Reading a Predicted Interface, One Mutation at a Time

The target is a DUF4238 domain-containing protein, and the sequence used here may be one domain of it.

Target sequence: MKSHFHISVTYLKHFSRDPSKGRKSIVHVFNKKRQIEQCLPVNKIGIKTGVFGDSIEKFNQIFEARYNDFMDLRTIRYPTNITVERLKNGMMMLFNFIFRTRIMYEYIRKSYRNYPDLIRMYGADPWHSENAVPMIFFELLLKRTYPISIRGYKNDVFITGDNPVVIFRHPYGFCTVFLLPLDRRHIFCLGYYLKEEQLKFADIYLNKVEIITENVNEWIRIQAETHYIKMNPLC

The site is a mostly helical surface edged by strands and loops. Its middle is greasy and aromatic, with Phe99, Met104, Tyr107, Phe137, Leu140 and Leu141. Around this lie positive charges, Lys143, Arg144, Arg169 and Lys195, and a second greasy patch formed by Ile167, Phe174 and Phe178.

The binder is a minibinder of 84 residues with three helices.

Starting binder sequence: MFYENKEVNEEYIKELKKMIKEAKKRIEEFEKKGIPKNSKHPEYAEFKELLEDIALMEFDLFLSSGGKDEDMQNPLLFLHPLVL

Computed backbone of the complex, before any changes:
């Protein structure tokens, strides 16, 4: 059985030429470990996890059920059509993409087993139930992040990968932005701060920062563990 | 996770470690006042926010350090408000 931390099919299809084919949508994938590239249906890339157990899969399904509602943010023409709840769901979807990586899985596992008070309270499995450890971090992150924008482009400019959230840190004031491509033409931008000075600089600079789309793609290629999607119009 | 500028990230890591150290000193002050065991104390909300900030700083340090845990405390220890 092959085990990977992977992005859902419901997300990956949007980087194909025809997302309406769903699980059979074709993408041009590069396998970094094998150094090969193929045009594959997204259901051949979106790999079921066998190593993480049922609780991790059940936890991730919470966010998968909401993904189509989140993607509808791409079409919102006017901010008054966006509810606080929809924005919160979108931010939590982005956080879930950060936390469903191998590095975060190992981080939580190592940390959790050495904290007996948490084990006593929540049980041996940090992903079990609605009080799972990632949800605790998501609630903390919500206090320190804010939506900046969803930016749309005329042409296909974005790729994705199995670690699709890019963290950009501006040298002035250490202003931090989380960037998640939503499809080939849209990117979700969140601001993140730990100090009030960072928030003030973010208000001044991040609304004016030009996103260089090829830099986003380069970081996605670099930070991908196994797979990234190439921009190939012939698939 | 990669950041755009290695030098900026290294400077941020140094600042983050300083902030964590200072925050942990403030935790000791709350402990001396008995505040962690008294959720009805007027200063308990400030103590809880400090624990949450430490947890986020440790998490950010982990990501900024490329997932190396040798420089990091156990951040789940600082989720103490969720235990109370």
């Amino acid at each position: 059985m092959k085990s990977h931390f992977h992005i859902s099919v419901t997300y990956l299809k949007h980087f194909s030429r025809d997302p309406s084919k769903g699980r059979k949508s074709i993408v041009h994938v590069f396998n970094k470990k094998r150094q090969i590239e193929q045009c594959l249906p997204v259901n051949k890339i979106g790999i079921k996890t066998g190593v993480f157990g049922d609780s991790i899969e059940k936890f991730n399904q919470i966010f998968e059920a909401r993904y189509n509602d989140f993607m509808d943010l791409r079409t919102i023409r006017y901010p008054t059509n966006i509810t606080v709840e929809r924005l919160k769901n979108g931010m939590m979807m982005l956080f879930n993409f950060i936390f469903r990586t191998r590095i975060m899985y190992e981080y939580i596992r190592k940390s959790y087993r050495n904290y007996p008070d948490l084990i006593r309270m929540y049980g041996a499995d940090p992903w079990h139930s609605e009080n799972a450890v990632p949800m605790i971090f998501f609630e903390l992150l919500l206090k320190r992040t804010y939506p900046i924008s969803i930016r749309g482009y005329k042409n296909d400019v974005f790729i994705t990968g199995d670690n699709p959230v890019v963290i950009f840190r501006h040298p002035y004031g250490f202003c931090t932005v989380f960037l998640l491509p939503l499809d080939r033409r849209h990117i979700f931008c969140l601001g993140y701060y730990l100090k009030e000075e960072q928030l003030k600089f973010a208000d001044i600079y991040l609304n004016k920062v030009e996103i260089i789309t090829e830099n986003v793609n380069e970081w996605i290629r670099i930070q991908a563990e196994t797979h990234y999607i190439k921009m190939n119009p012939l698939c | 996770m990669f950041y755009e500028n290695k030098e900026v990230n290294e400077e941020y890591i140094k600042e983050l470690k300083k902030m964590i150290k200072e925050a942990k000193k403030r935790i000791e002050e709350f402990e001396k006042k008995g505040i962690p065991k008294n959720s009805k104390h007027p200063e308990y909300a400030e103590f809880k926010e400090l624990l949450e900030d430490i947890a986020l700083m440790e998490f950010d340090l982990f990501l900024s350090s490329g997932g190396k845990d040798e420089d990091m405390q156990n951040p789940l220890l600082f989720l103490h408000p969720l235990v109370l």

All structures here are predicted, and each effect comes from comparing computed interface scores, not from an experiment. Each variant carries one mutation and is compared with the incumbent, the best design so far. Try to guess each answer before reading it.

What happens with isoleucine in place of Pro75, in the binder's loop before helix 3?

Result: the variant is superior by the score and becomes the incumbent. Pro75 packs against the target's Tyr107. Ile75 keeps that contact, adds Phe137, and its backbone hydrogen-bonds to Tyr107. A likely reason is that isoleucine offers a larger greasy surface to this aromatic pair.

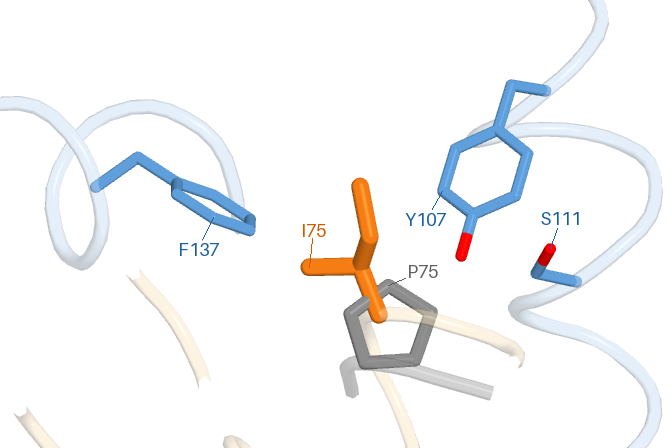
Isoleucine in place of Pro75, with the old side chain in gray, the new one in orange and target residues Tyr107, Ser111 and Phe137 in blue. Only one of the repeated predictions is pictured each time, with dashes for its possible hydrogen bonds; some don't hold up in repeat predictions, and the text doesn't count them.

What does tyrosine in place of Glu52, on helix 2, do?

Result: far inferior by the score, so the incumbent stays. Glu52 packs against the target's Leu140 and forms a salt bridge with Lys143. The variant's predicted placement is too uncertain for its contacts to be read. Tyrosine has no negative charge to offer Lys143, which may be part of the cost.

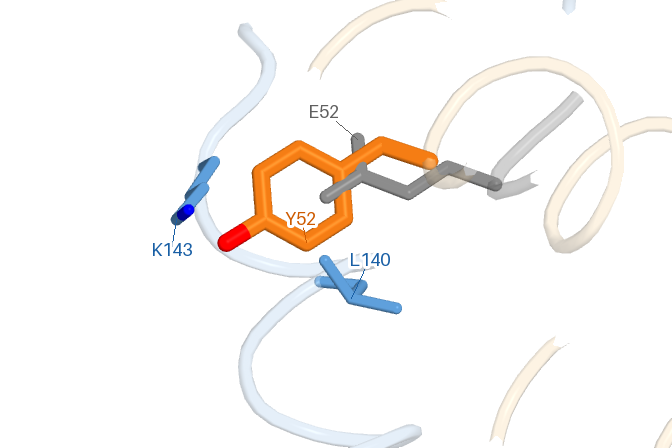
Tyrosine in place of Glu52, shown with target residues Leu140 and Lys143.

How does leucine in place of Phe59, also on helix 2, compare?

Result: by the score this variant is superior, and the mutation is carried forward. Phe59 touches the target's Phe99, Met104, Phe137 and Leu141; Leu59 keeps all of these but Met104. Fewer contacts don't explain a gain. Perhaps the smaller side chain, still greasy, relieves some crowding.

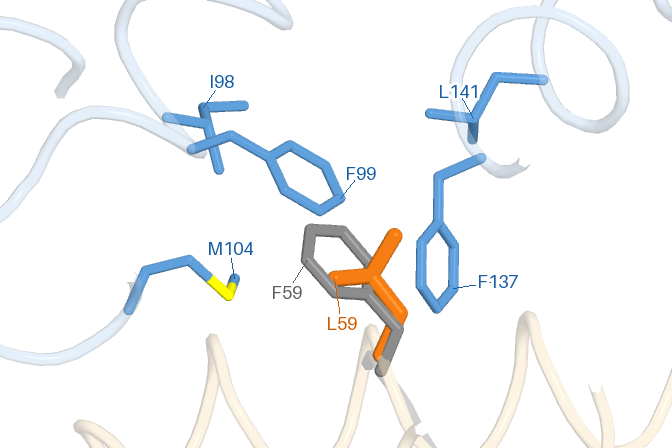
Leucine in place of Phe59, among target residues Ile98, Phe99, Met104, Phe137 and Leu141.

And glutamine in place of Leu16, on helix 1?

Result: the score puts it far below the incumbent, which stays. Leu16 only grazes the target's Leu194, and the variant has no reliable pose to compare. So slight a contact can't account for so large a loss. Leu16 may matter more inside the binder, where a polar side chain would be less welcome.

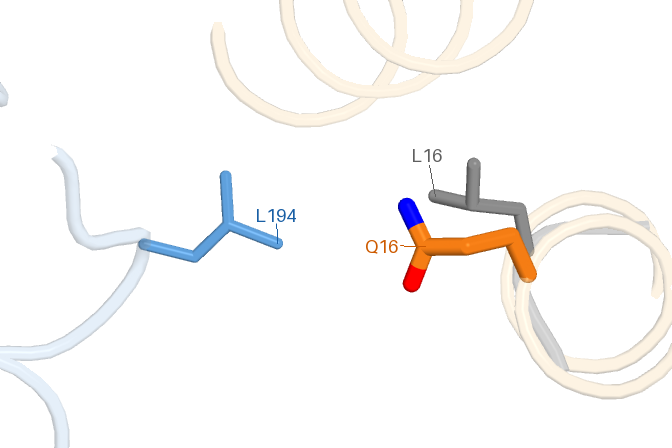
Glutamine in place of Leu16, near target residue Leu194.

What if aspartate takes the place of Glu15, one position earlier on that helix?

Result: inferior by the score; the mutation is dropped. Glu15 forms a salt bridge with the target's Lys195, while Asp15 holds no lasting contact. The charge is the same but the side chain is shorter, so reach is the probable problem. Nearby, Val8 loses Arg169, and Glu11 and Tyr12 lose Phe174.

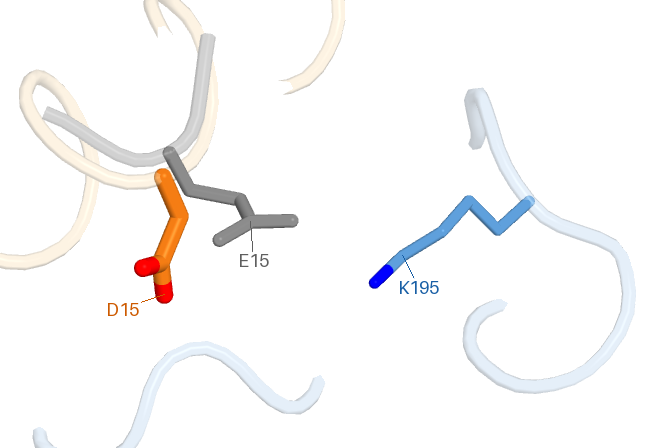
Aspartate in place of Glu15, with target residue Lys195.

Does glutamine in place of Glu4, in the loop leading into helix 1, change much?

Result: it is level with the incumbent by the score and isn't adopted. Glu4 packs against the target's Trp219; Gln4 does too, and also meets Phe168. Glu4 has no salt bridge here, which may be why losing its charge costs so little. Small gains and losses elsewhere seem to offset one another.

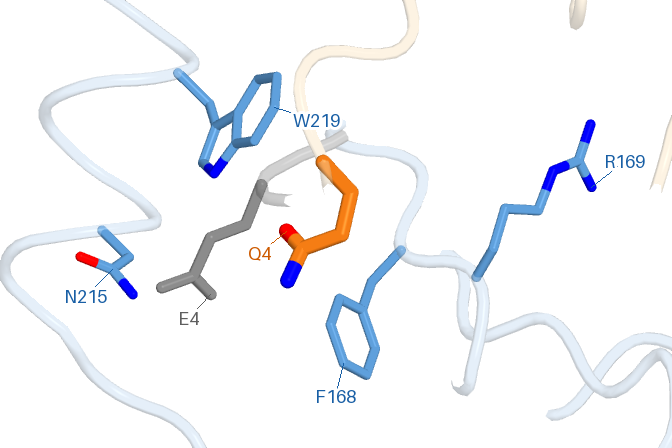
Glutamine in place of Glu4, with target residues Phe168, Arg169, Asn215 and Trp219.

What about phenylalanine in place of Leu76, next to the new Ile75?

Result: this variant is inferior by the score, and the incumbent holds. Leu76 packs against the target's Ser111, Tyr112 and Tyr115. Phe76 keeps these and adds Ile108, Leu118, Val133 and Phe137, so its own contacts don't explain the loss. The bulkier ring may disturb its surroundings: Gln73 loses a backbone hydrogen bond to Tyr107, and Asn74 loses one to Ser111.

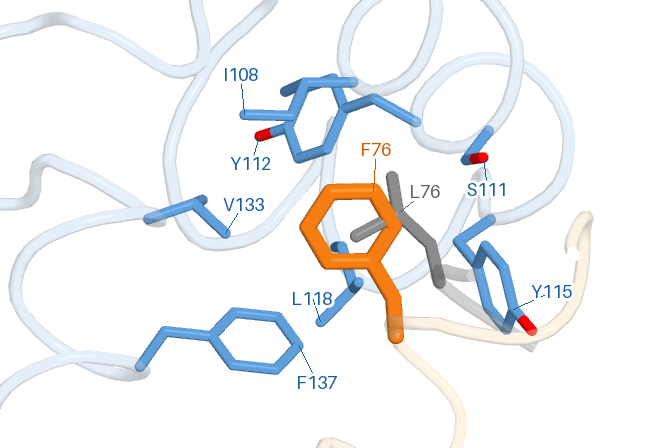
Phenylalanine in place of Leu76, with target residues Ile108, Ser111, Tyr112, Tyr115, Leu118, Val133 and Phe137.

Can arginine stand in place of Glu11, on helix 1, reversing the charge?

Result: the score hardly moves, and the incumbent stays. Glu11 packs against the target's Phe174, whereas Arg11 has only marginal contact with Phe174 and Pro171. Since Glu11 pairs with no target charge, reversing its own may matter little. Tyr12 gains a hydrogen bond to Arg169, while Asn74 loses its contacts with Ser111.

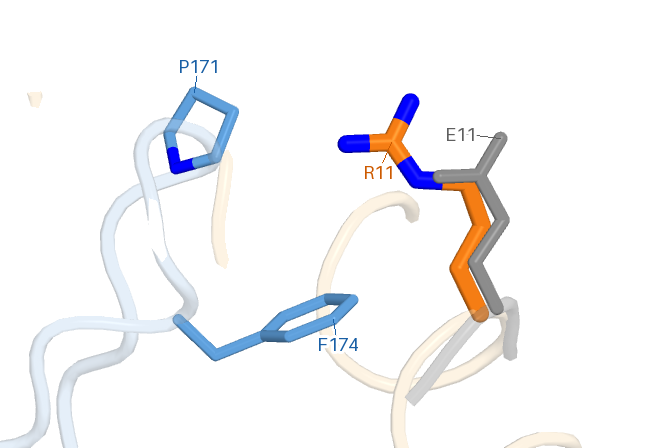
Arginine in place of Glu11, beside target residues Pro171 and Phe174.

Leucine replaced a phenylalanine at position 59. What does leucine in place of Phe62 do, further along helix 2?

Result: about equal by the score, so the mutation is not kept. Phe62 packs against the target's Ile103, Met104 and Tyr107; Leu62 gives up only Ile103. Both side chains are greasy, which probably suffices here. Tyr3 also gains contacts with Ile167 and Trp219, while Val8 loses Arg169.

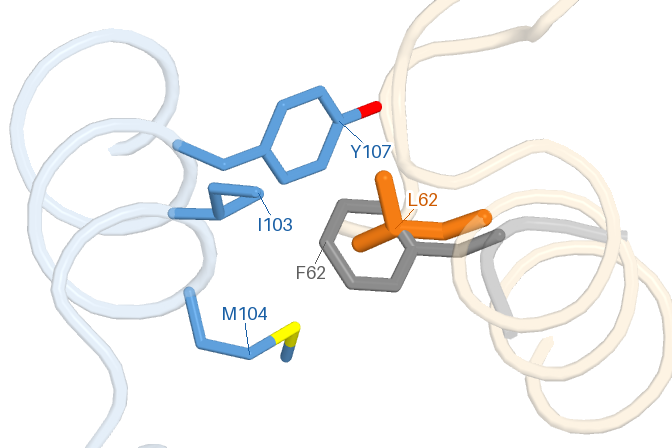
Leucine in place of Phe62, with target residues Ile103, Met104 and Tyr107.

How does lysine fare in place of Tyr12, on helix 1?

Result: far inferior by the score, and the incumbent remains. Tyr12 packs against the target's Arg169 and Phe174. With lysine, the prediction settles on no trustworthy pose. Lysine lacks the aromatic ring and brings a positive charge close to Arg169, a plausible source of trouble.

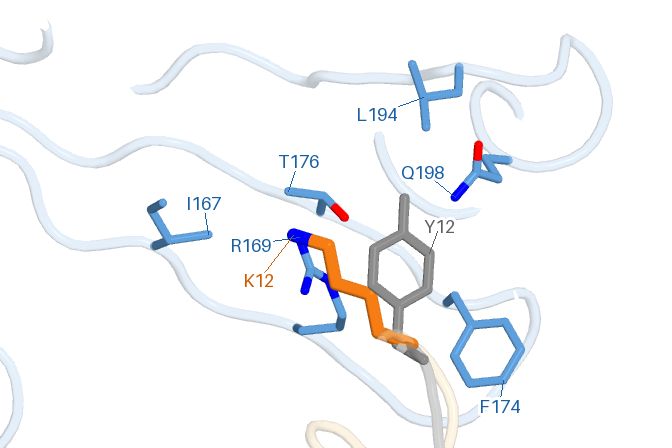
Lysine in place of Tyr12, laid onto the earlier design's pose, with target residues Ile167, Arg169, Phe174, Thr176, Leu194 and Gln198.

What does isoleucine in place of Leu84, the binder's last residue, change?

Result: nothing that matters by the score; the incumbent stays. Both side chains pack against the target's Asp117 and Met121. They are equally greasy and alike in size, so an even result is easy to accept.

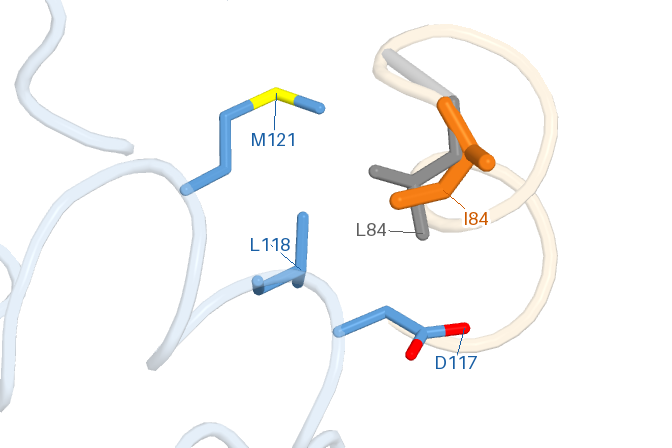
Isoleucine in place of Leu84, with target residues Asp117, Leu118 and Met121.

And proline in place of Leu63, on helix 2?

Result: the variant falls far below the incumbent by the score and is dropped. Leu63 packs against the target's Ile98 and Ile167, but the variant's pose is too doubtful to interpret. Proline fits poorly within a helix, so the damage may be to the binder's shape as much as to this contact.

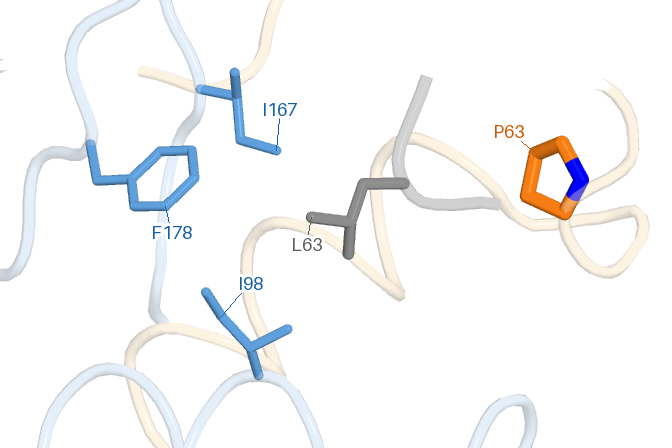
Proline in place of Leu63, laid onto the earlier design's pose, with target residues Ile98, Ile167 and Phe178.

Now take a proline away: what follows from tyrosine in place of Pro81, on helix 3?

Result: superior by the score, and the variant becomes the incumbent. Neither Pro81 nor Tyr81 has a steady contact with the target, so any effect must be indirect. Leu63 gains Phe178, and Leu76 gains Leu118 and Phe137, but Asp60, Leu77 and Leu79 each lose a contact. The contacts alone don't settle the cause.

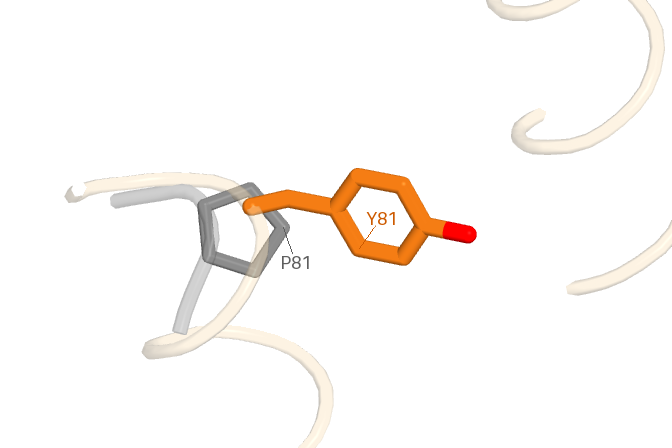
Tyrosine in place of Pro81, with no target residue close enough to be drawn.

What does asparagine in place of Met72, in the loop after helix 2, do?

Result: no real difference by the score, so Met72 stays. Either side chain packs against the target's Tyr107, and that shared contact may be enough. The variant does lose Leu63's contact with Phe178 and hydrogen bonds from Gln73 and Asn74, without a clear penalty.

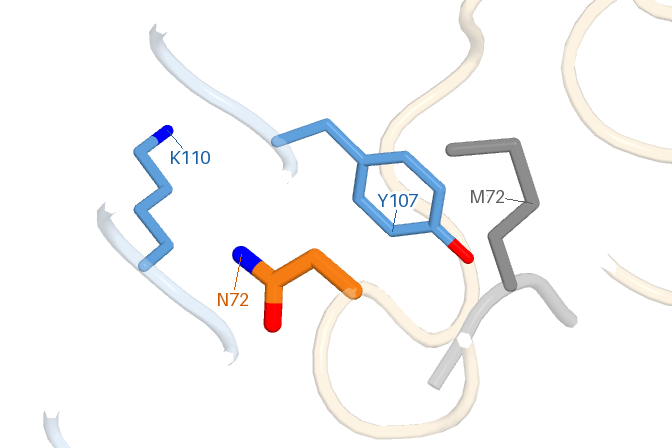
Asparagine in place of Met72, the old binder laid onto the new pose, with target residues Tyr107 and Lys110.

Position 52 again: what about isoleucine in place of Glu52?

Result: far inferior by the score, and the incumbent stands. Ile52 still packs against the target's Leu140 but loses the salt bridge with Lys143. As with tyrosine, the negative charge is gone, the likeliest shared fault. Val8 and Asn9 also lose their contacts with Pro171, Phe174 and Arg169, while Phe2 gains some around Cys175.

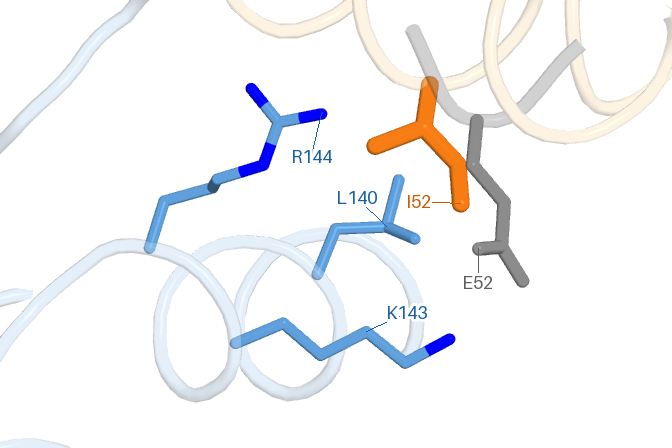
Isoleucine in place of Glu52, with target residues Leu140, Lys143 and Arg144.

The overall best design therefore carries three mutations: isoleucine in place of Pro75, leucine in place of Phe59 and tyrosine in place of Pro81. It is far superior to the start by the score, and its predicted interface is confident.

Final binder sequence: MFYENKEVNEEYIKELKKMIKEAKKRIEEFEKKGIPKNSKHPEYAEFKELLEDIALMELDLFLSSGGKDEDMQNILLFLHYLVL

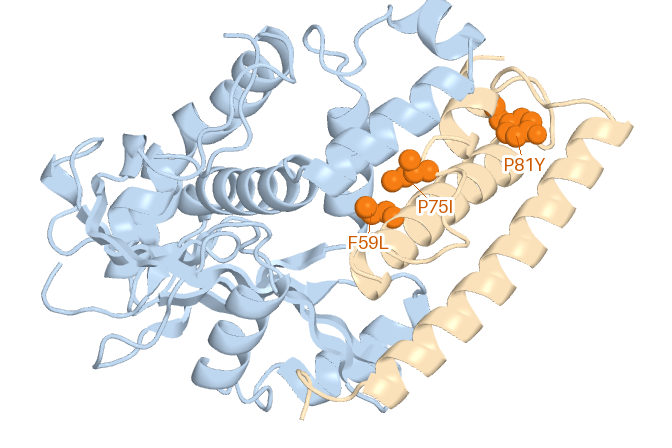
The whole final complex, with the target in pale blue, the binder in pale orange and the side chains that differ from the start as orange spheres.

What does this target want from a binder? In its greasy middle, the predictions favor greasy side chains of fitting size: leucine over phenylalanine at 59 and 76, either one at 62, and isoleucine over proline at 75. More contacts don't guarantee a better score, as position 76 shows.

Around that middle, they favor negative charge opposite the target's positive residues. Glu52, facing Lys143, is the best-tested case, since both replacements fare far worse. At 15, glutamate does better than the shorter aspartate, although its bridge to Lys195 is not among the final design's listed contacts. Asp53 and Asp60 form salt bridges with Arg144 and Arg169, but neither was varied.

On helix 1, the predictions favor keeping Tyr12 against Arg169 and Phe174, and keeping Leu16 despite its faint target contact. Positions 4, 11, 72 and 84 tolerate the one change tried at each. Tyrosine at 81 helps for reasons the contacts leave open.

What to avoid, then, is losing the negative charge at 52, putting lysine at 12 or glutamine at 16, and placing proline at 63 within helix 2.